Substitutions in a minibinder against methyltransferase H

The target is ribosomal RNA large subunit methyltransferase H from Actinomycetota.

Target sequence: MIRRATIVAVGRLRGWAAEGCEDYLRRLRRYFPVEVIEVAEADMNRLGRGEALREEAGRLLRRLPADAHVVALDRKTGRRYGSEELARRRLEPLAVSGRGHVAFVIGGPLGLAPEVLERADERWSFGEITLPHALARVVLLEQLYRAVKILRGERYHW

Starting binder sequence: HTRNQQIWYHFIFEVAKEWFEELKQEGYSADQMRQIEALFREHNRDLAALYEGGEAEPDAVMDLVLRLIDRVQAVAAQ

Co-folded model of the target and the binder:
Amino acid sequence: MIRRATIVAVGRLRGWAAEGCEDYLRRLRRYFPVEVIEVAEADMNRLGRGEALREEAGRLLRRLPADAHVVALDRKTGRRYGSEELARRRLEPLAVSGRGHVAFVIGGPLGLAPEVLERADERWSFGEITLPHALARVVLLEQLYRAVKILRGERYHW
Amino acid sequence: HTRNQQIWYHFIFEVAKEWFEELKQEGYSADQMRQIEALFREHNRDLAALYEGGEAEPDAVMDLVLRLIDRVQAVAAQ
Repeated sequence: MIRRATIVAVGRLRGWAAEGCEDYLRRLRRYFPVEVIEVAEADMNRLGRGEALREEAGRLLRRLPADAHVVALDRKTGRRYGSEELARRRLEPLAVSGRGHVAFVIGGPLGLAPEVLERADERWSFGEITLPHALARVVLLEQLYRAVKILRGERYHW
Repeated sequence: HTRNQQIWYHFIFEVAKEWFEELKQEGYSADQMRQIEALFREHNRDLAALYEGGEAEPDAVMDLVLRLIDRVQAVAAQ
């Protein structure tokens, strides 16, 4: 099992979104420490798209653990994995590495700037269509939990 | 269980609604959007049906969401 996970995400979840994600966070924390770091969205209306992306990249990169294997969630450049492949070919090898700290990076509505993608050690996608960032976060958490259940030989609830 | 099932229902309902509004701005054809809208209506009915007993497992809720994601992606690729 990986040693710990850090999720660095653009945007703050509040109300229903925060509560909805908490269930999977609590489940994951039975297996390894999980930290969520939220950074502010940049104001695209004030800065324009390019500057907003660069500002968000700076906020994300400053919060990434120096010792972590970085996974960026990017719908266009990321690879989509089935649950078994994600568990056995992406997560399990990280668990046996000398650095079992994995960091996941989730962009805001603008996606991720090139410098964040260049820092990433690998890139995942959950599909090429745009998802709201709150949905992307809960999908990541569910997929991680499903992968943990696969690796432990435990039944995942249908 | 101490979890508020109404919180989960509202989260998933509101995030799907936000997502549909974003998709309307993505430039899909009128026929694609008609199909996508039908998928969201079906999802909303299935979500409501899942909660008819007052509670639903978060995993079952997420299965509906993942299915919706897959089906919308299929329409978008037409």

Every structure and outcome described here is a computed prediction, with no experimental affinity measurement behind it.

1. What happens when F11E puts a glutamate in the binder's first helix, in place of a phenylalanine that rests against the target's W16, A17, A134 and V138? Prediction: the substitution strongly destabilizes the complex, and the starting sequence remains the working design. Of those target residues, E11 reaches only W16, touching it and hydrogen bonding to its backbone. The binder also shifts, and its I7 comes away from the target. A charged carboxylate is probably a poor substitute for an aromatic ring on this nonpolar patch.

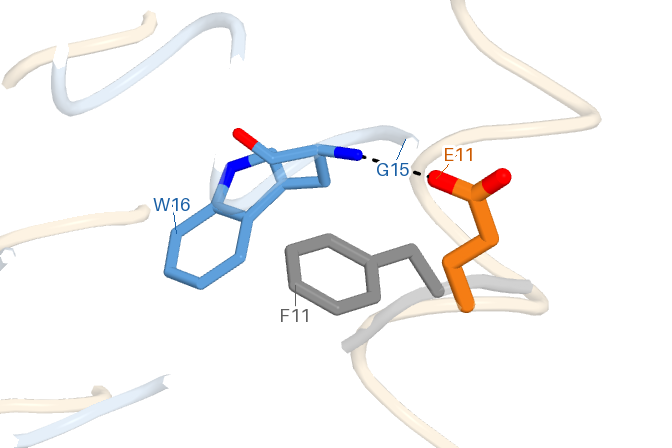
F11E near target G15 and W16, with the old binder laid onto the new pose, the old side chain in gray, the new one in orange and target residues in blue. In every panel, a dashed line is a polar contact in that particular model; some don't hold up in repeat predictions, and the text doesn't count them.

2. Binder I7 lies against W16 and E19 of the target. How does I7T, which makes it smaller and more polar, affect the complex? Prediction: the variant is neutral and is not carried forward. T7 touches the same residues, although elsewhere binder F11 loses target A134 and binder D59 loses its hydrogen bond to target Y156. Threonine branches near the backbone as isoleucine does, which may preserve enough of the shape.

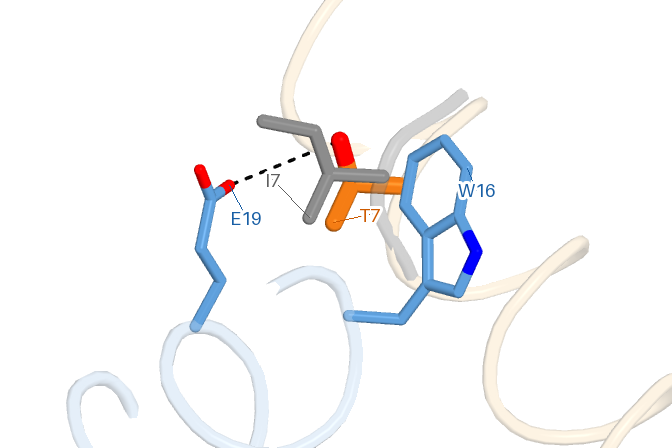
I7T beside target W16 and E19.

3. In the binder's third helix, Q73 contacts target G127 and I129 and hydrogen bonds to the backbone of E128 between them. What follows from Q73N, which shortens the side chain by one carbon? Prediction: this is beneficial, and Q73N enters the working design. N73 keeps those contacts and adds a hydrogen bond to the backbone of target I129. The shorter side chain seems to place its amide where it better matches the backbone of this loop.

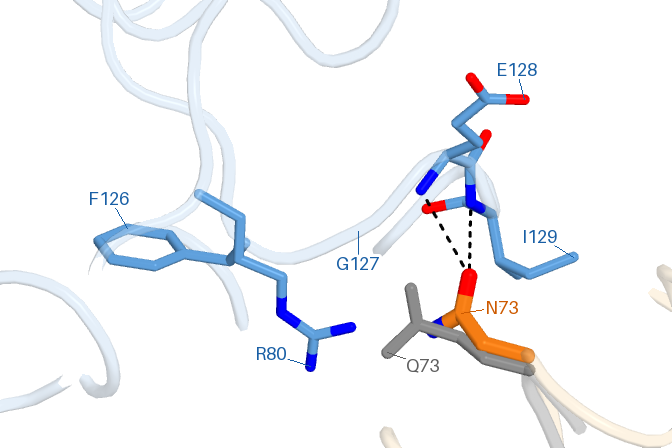
Q73N with target R80 and the loop from F126 to I129.

4. Binder P58 only grazes the target's D23, Y24 and R27. What does the larger side chain of P58L do here? Prediction: stability is essentially unchanged, so the working design keeps proline. L58 settles against target Y24 and R27, but nearby, binder D59 loses its hydrogen bond to target Y24 and binder M62 loses touch with target V139. Gains and losses across the interface may simply cancel.

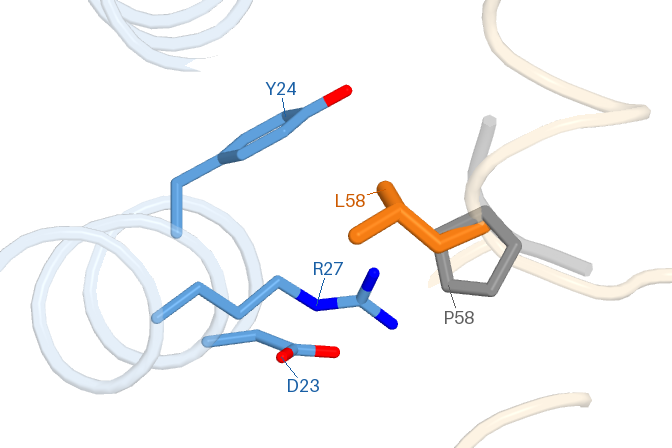
P58L beside target D23, Y24 and R27.

5. Binder D63 forms a salt bridge with target R146 and a hydrogen bond with target H157, yet sits near the like charge of target E142. Which way does D63A tip the balance? Prediction: it destabilizes the complex, and aspartate stays. A63 makes no lasting contact with the target. The attractions lost apparently matter more than the repulsion relieved, so a charged residue has to be judged by all its neighbors.

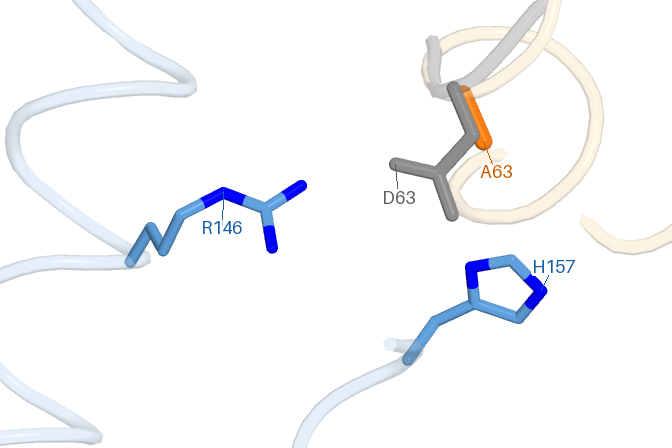
D63A with target R146 and H157.

6. Return to binder I7, next to target W16 and E19. What should we expect of I7E? Prediction: the substitution is deleterious and is set aside. E7 still touches both target residues, so a change of partners does not explain the result. Charge is a plausible cause: unlike the uncharged threonine, glutamate brings a negative group close to the target's own E19.

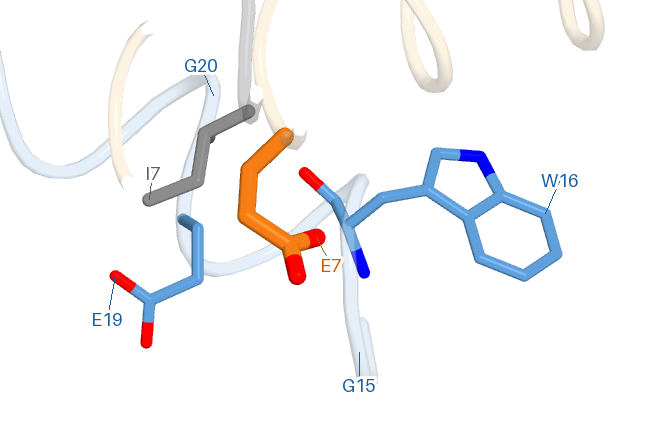
I7E among target G15, W16, E19 and G20.

7. From the third helix, binder M62 reaches target Y24, V138, V139 and E142. How does the design respond to M62A, with its small, helix-friendly alanine? Prediction: the complex is greatly destabilized, and methionine is retained. The binder can no longer be placed reliably on the target, so there are no new contacts to interpret. A likely explanation is that a lone methyl group leaves empty the space that methionine fills between target helices.

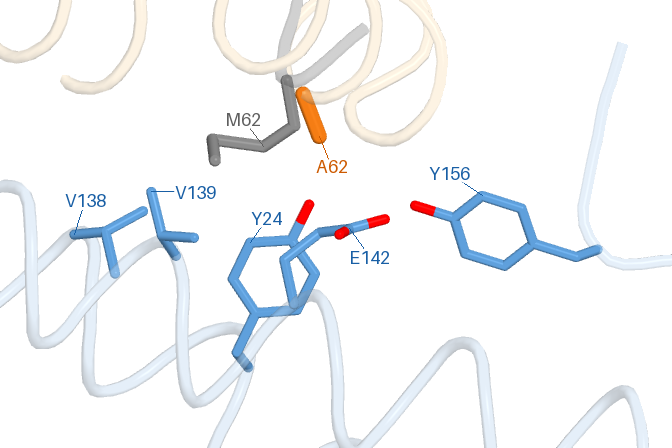
M62A with target Y24, V138, V139, E142 and Y156.

8. In the working design, binder F11 touches target W16, A17, G20, A134 and V138. What if F11A removes the ring without introducing a charge? Prediction: this is strongly deleterious, and F11 stays. A11 reaches only target W16, while binder I7 loses its contacts and binder W8 loses its hydrogen bond to target D23. Taken with F11E, this suggests that losing the large nonpolar ring is costly in itself, and that the ring helps seat its neighbors.

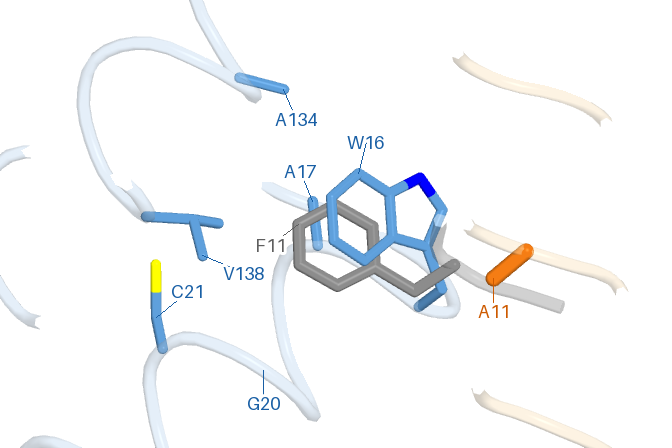
F11A among target W16, A17, G20, C21, A134 and V138.

9. Binder W8 lies across target G20, D23, Y24 and V138, with a hydrogen bond to that aspartate. What comes of W8G, which removes the side chain? Prediction: the variant severely destabilizes the complex and is dropped. No dependable bound arrangement emerges for it. Because target G20 has no side chain, it probably leaves room for a broad ring to lie close to the helix, and glycine cannot fill that room. Glycine may also loosen the binder's own helix, an effect this variant cannot separate from lost packing.

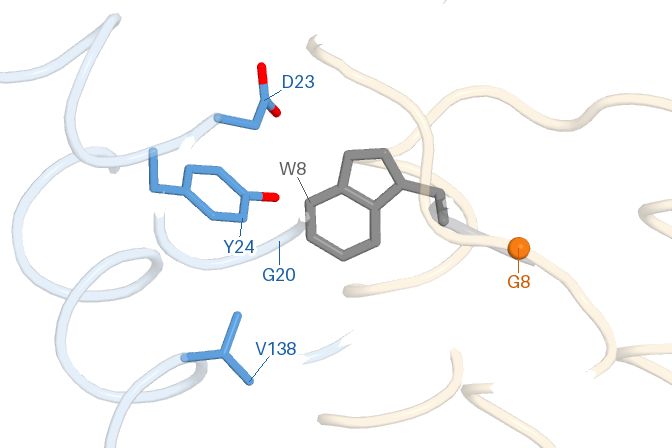
W8G with target G20, D23, Y24 and V138.

10. Consider binder M62 again, with its contacts to target Y24, V138, V139 and E142. How does the shorter, branched hydrophobic side chain of M62V fare? Prediction: it is deleterious, though less so than alanine, and the working design is unchanged. V62 keeps target Y24 and E142 but misses V138 and V139, while binder V65 picks up target L135. The order of methionine, then valine, then alanine suggests that this position needs reach as well as nonpolar character.

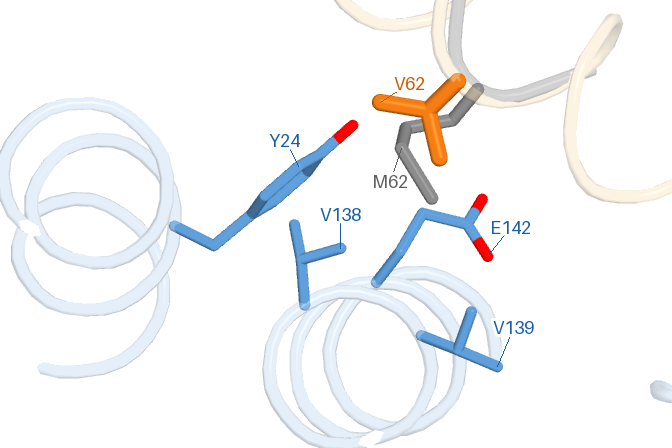
M62V with target Y24, V138, V139 and E142.

11. Binder E22, in the first helix, makes only glancing contact with target P132. What is the effect of E22M? Prediction: the substitution stabilizes the complex and joins Q73N in the working design. M22 now rests on that proline. An uncharged side chain may suit this largely nonpolar target loop better than a carboxylate does. Packing and charge change together, however, so the new contact cannot be assumed to be the cause.

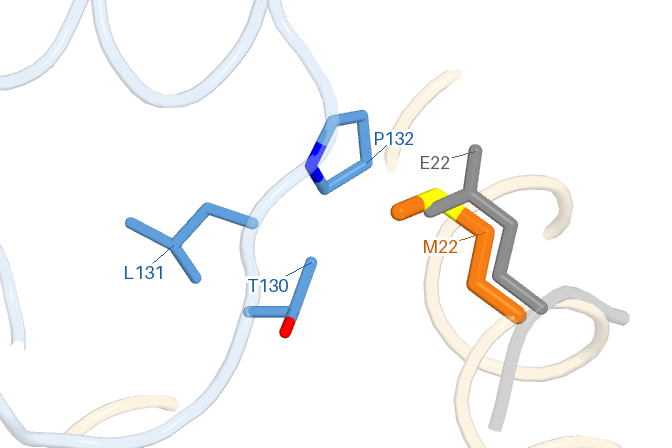
E22M beside target T130, L131 and P132.

12. The backbone of binder P58 now hydrogen bonds to target Y24. What happens when P58A exchanges the proline ring for a methyl group? Prediction: the change is beneficial, and the working design takes it on. A58 keeps the hydrogen bond and also touches the tyrosine, while farther along the helix binder I69 gains target L135. Releasing proline's constraint may let the helix settle, and in the earlier leucine variant the extra bulk may offset that advantage.

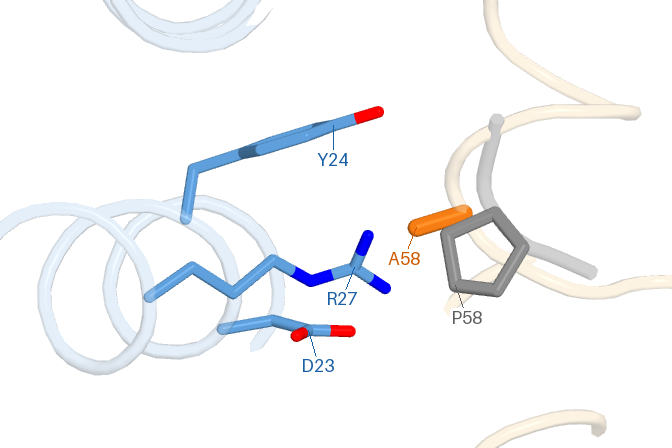
P58A beside target D23, Y24 and R27.

13. Binder A58 meets target Y24 through both packing and a backbone hydrogen bond. Where does A58G leave the design? Prediction: it is neutral, and alanine remains. G58 preserves the backbone hydrogen bond but gives up the packing, and binder D59 loses its hydrogen bond to target Y156. The methyl group therefore seems to contribute little. What alanine and glycine share is small size and freedom from the proline ring.

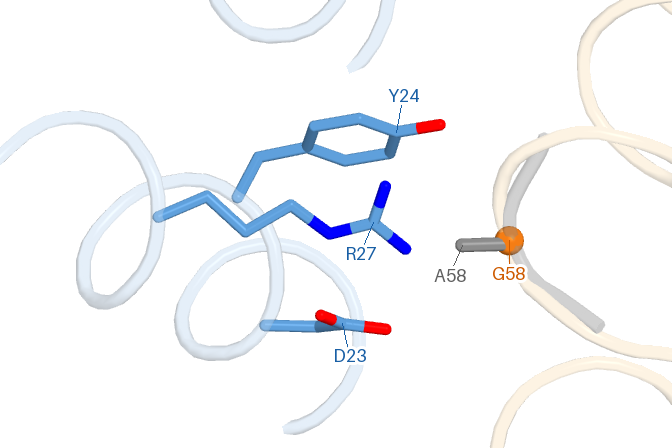
A58G beside target D23, Y24 and R27.

14. Binder E26 just brushes target T130. Does the aromatic ring introduced by E26Y make a difference? Prediction: there is no appreciable change, and the variant is not kept. Y26 makes the same marginal contact, and binder V72 loses touch with target I129. This position probably lies too far toward the rim for a larger side chain to find a surface to cover.

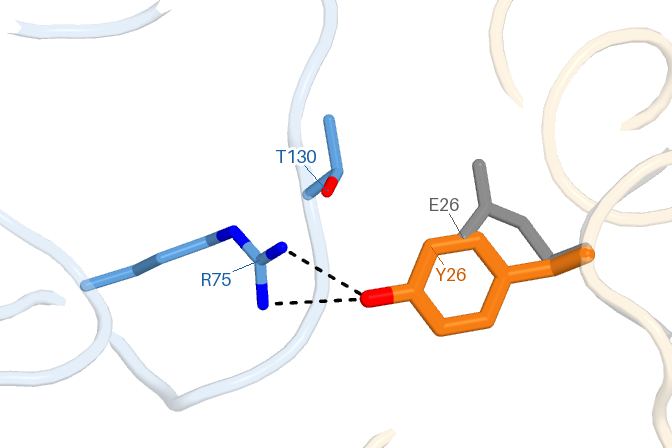
E26Y with target R75 and T130.

15. What about E26T, which puts a short polar residue where the binder's glutamate skims target T130? Prediction: the substitution is neutral, leaving E26 in place. T26 has no persistent contact with the target. Binder I69 and V72 also lose target L135 and I129 respectively, without an evident penalty. The glutamate apparently offers little that could be lost.

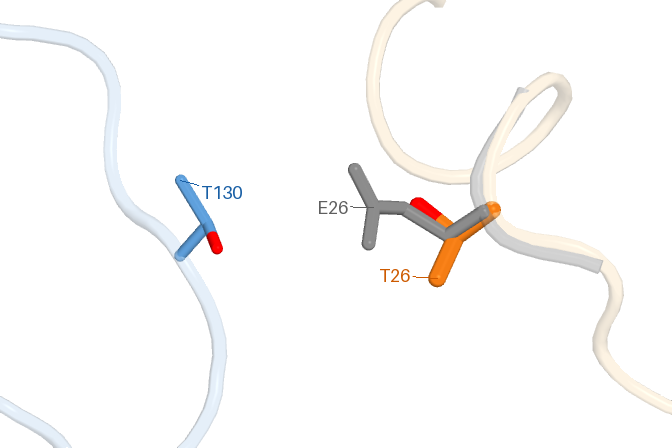
E26T near target T130.

16. Binder R3 forms a salt bridge with target E19. How does R3K, with the same charge on a different side chain, compare? Prediction: the complex is about as stable as before, and arginine stays. K3 hardly reaches the glutamate, so the salt bridge disappears at little cost. A charge pair near the end of the binder is probably exposed to water, which would limit its contribution.

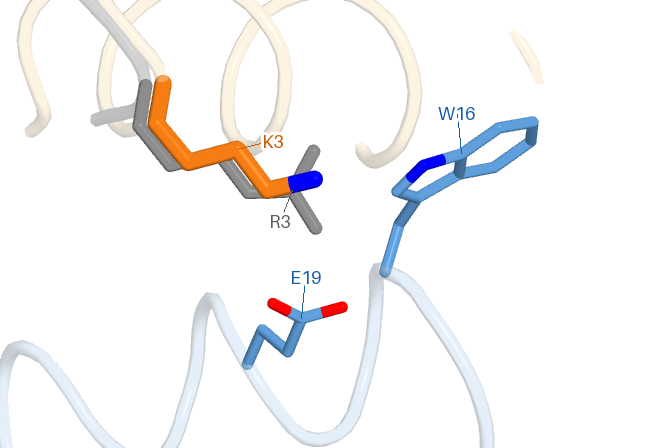
R3K with target W16 and E19.

17. Binder H10 leans on target W16. What results when H10M offers the tryptophan a flexible, nonpolar partner? Prediction: the effect is neutral, so histidine is retained. M10 touches the same tryptophan, while binder I69 loses target L135. Either side chain seems able to cover this part of the ring, with no clear reward for greater hydrophobicity.

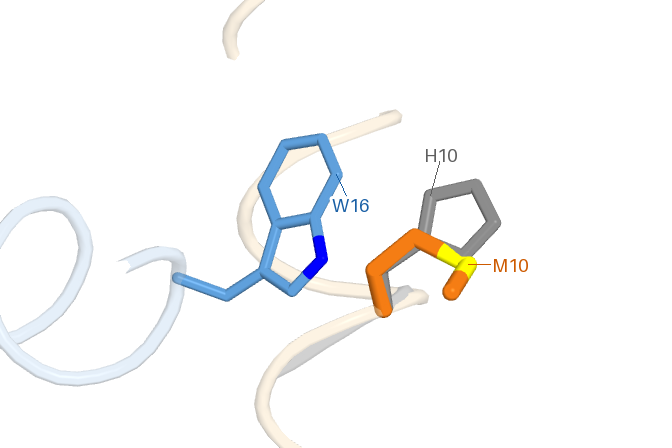
H10M beside target W16.

18. In the working design, binder M22 contacts target T130 and P132. What does M22N do by making it shorter and polar? Prediction: the variant is neutral, and the working design keeps methionine. N22 retains only faint contact with the proline. Since the packing can go without a clear loss, the earlier benefit of E22M more plausibly comes from removing the negative charge.

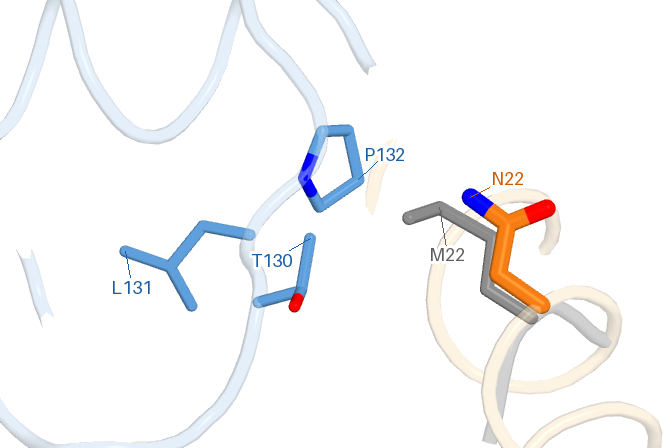
M22N beside target T130, L131 and P132.

19. Binder E26 lies at the edge of contact with target T130. What if E26Q removes its charge while nearly preserving its shape? Prediction: this neither stabilizes nor destabilizes the complex noticeably, and it is not adopted. Q26 still only skirts the threonine. With tyrosine, threonine and glutamine all comparable to glutamate, the position appears insensitive to both size and charge among the residues tried.

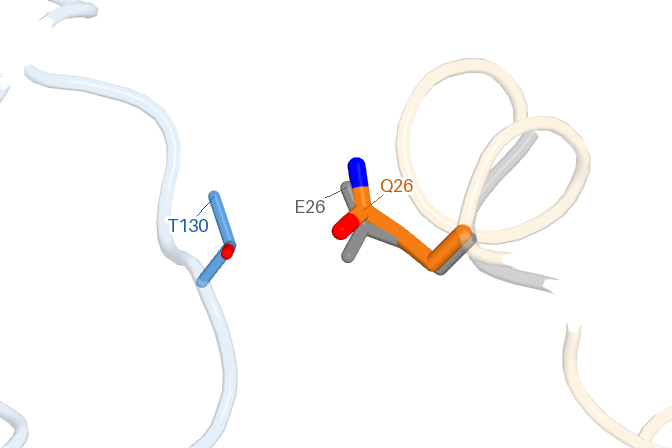
E26Q near target T130.

The best design overall is the starting binder with E22M/P58A/Q73N. It is predicted to form a much more stable complex than the start, and its interface is modelled with confidence.

Final binder sequence: HTRNQQIWYHFIFEVAKEWFEMLKQEGYSADQMRQIEALFREHNRDLAALYEGGEAEADAVMDLVLRLIDRVNAVAAQ

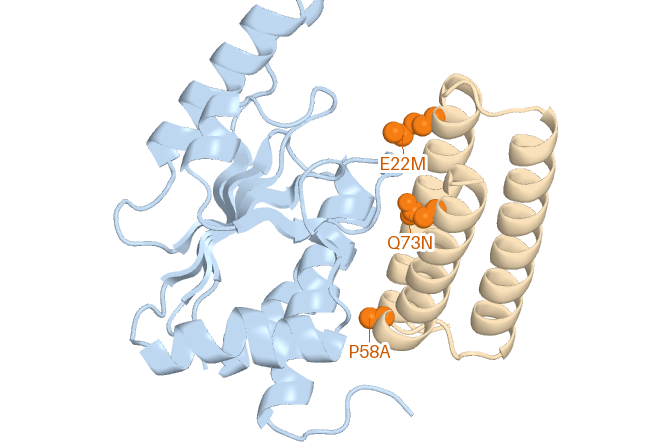
The whole final complex, with the target in pale blue, the binder in pale orange and the side chains that differ from the start as orange spheres.

What, then, does this target want from a binder? The predictions favor large hydrophobic side chains against the target helices that carry W16 to Y24 and A134 to E142. Binder positions 8, 11 and 62 carry this part of the interface, with tryptophan at 8, phenylalanine at 11 and the long reach of methionine at 62. Binder W19 and D59 also make extensive modelled contacts, but no variant tests them.

Around that core, the predictions favor aspartate at binder position 63, facing target R146, and asparagine at 73, facing the backbone of target E128 and I129. They prefer an uncharged residue at binder position 22 and a small one, alanine or glycine, at 58. Binder positions 3, 10 and 26 tolerate the substitutions tried without gaining from them. The changes they advise against are shrinking the binder's side chains at 8, 11 or 62, putting glutamate at 7 or 11, and stripping the carboxylate from 63.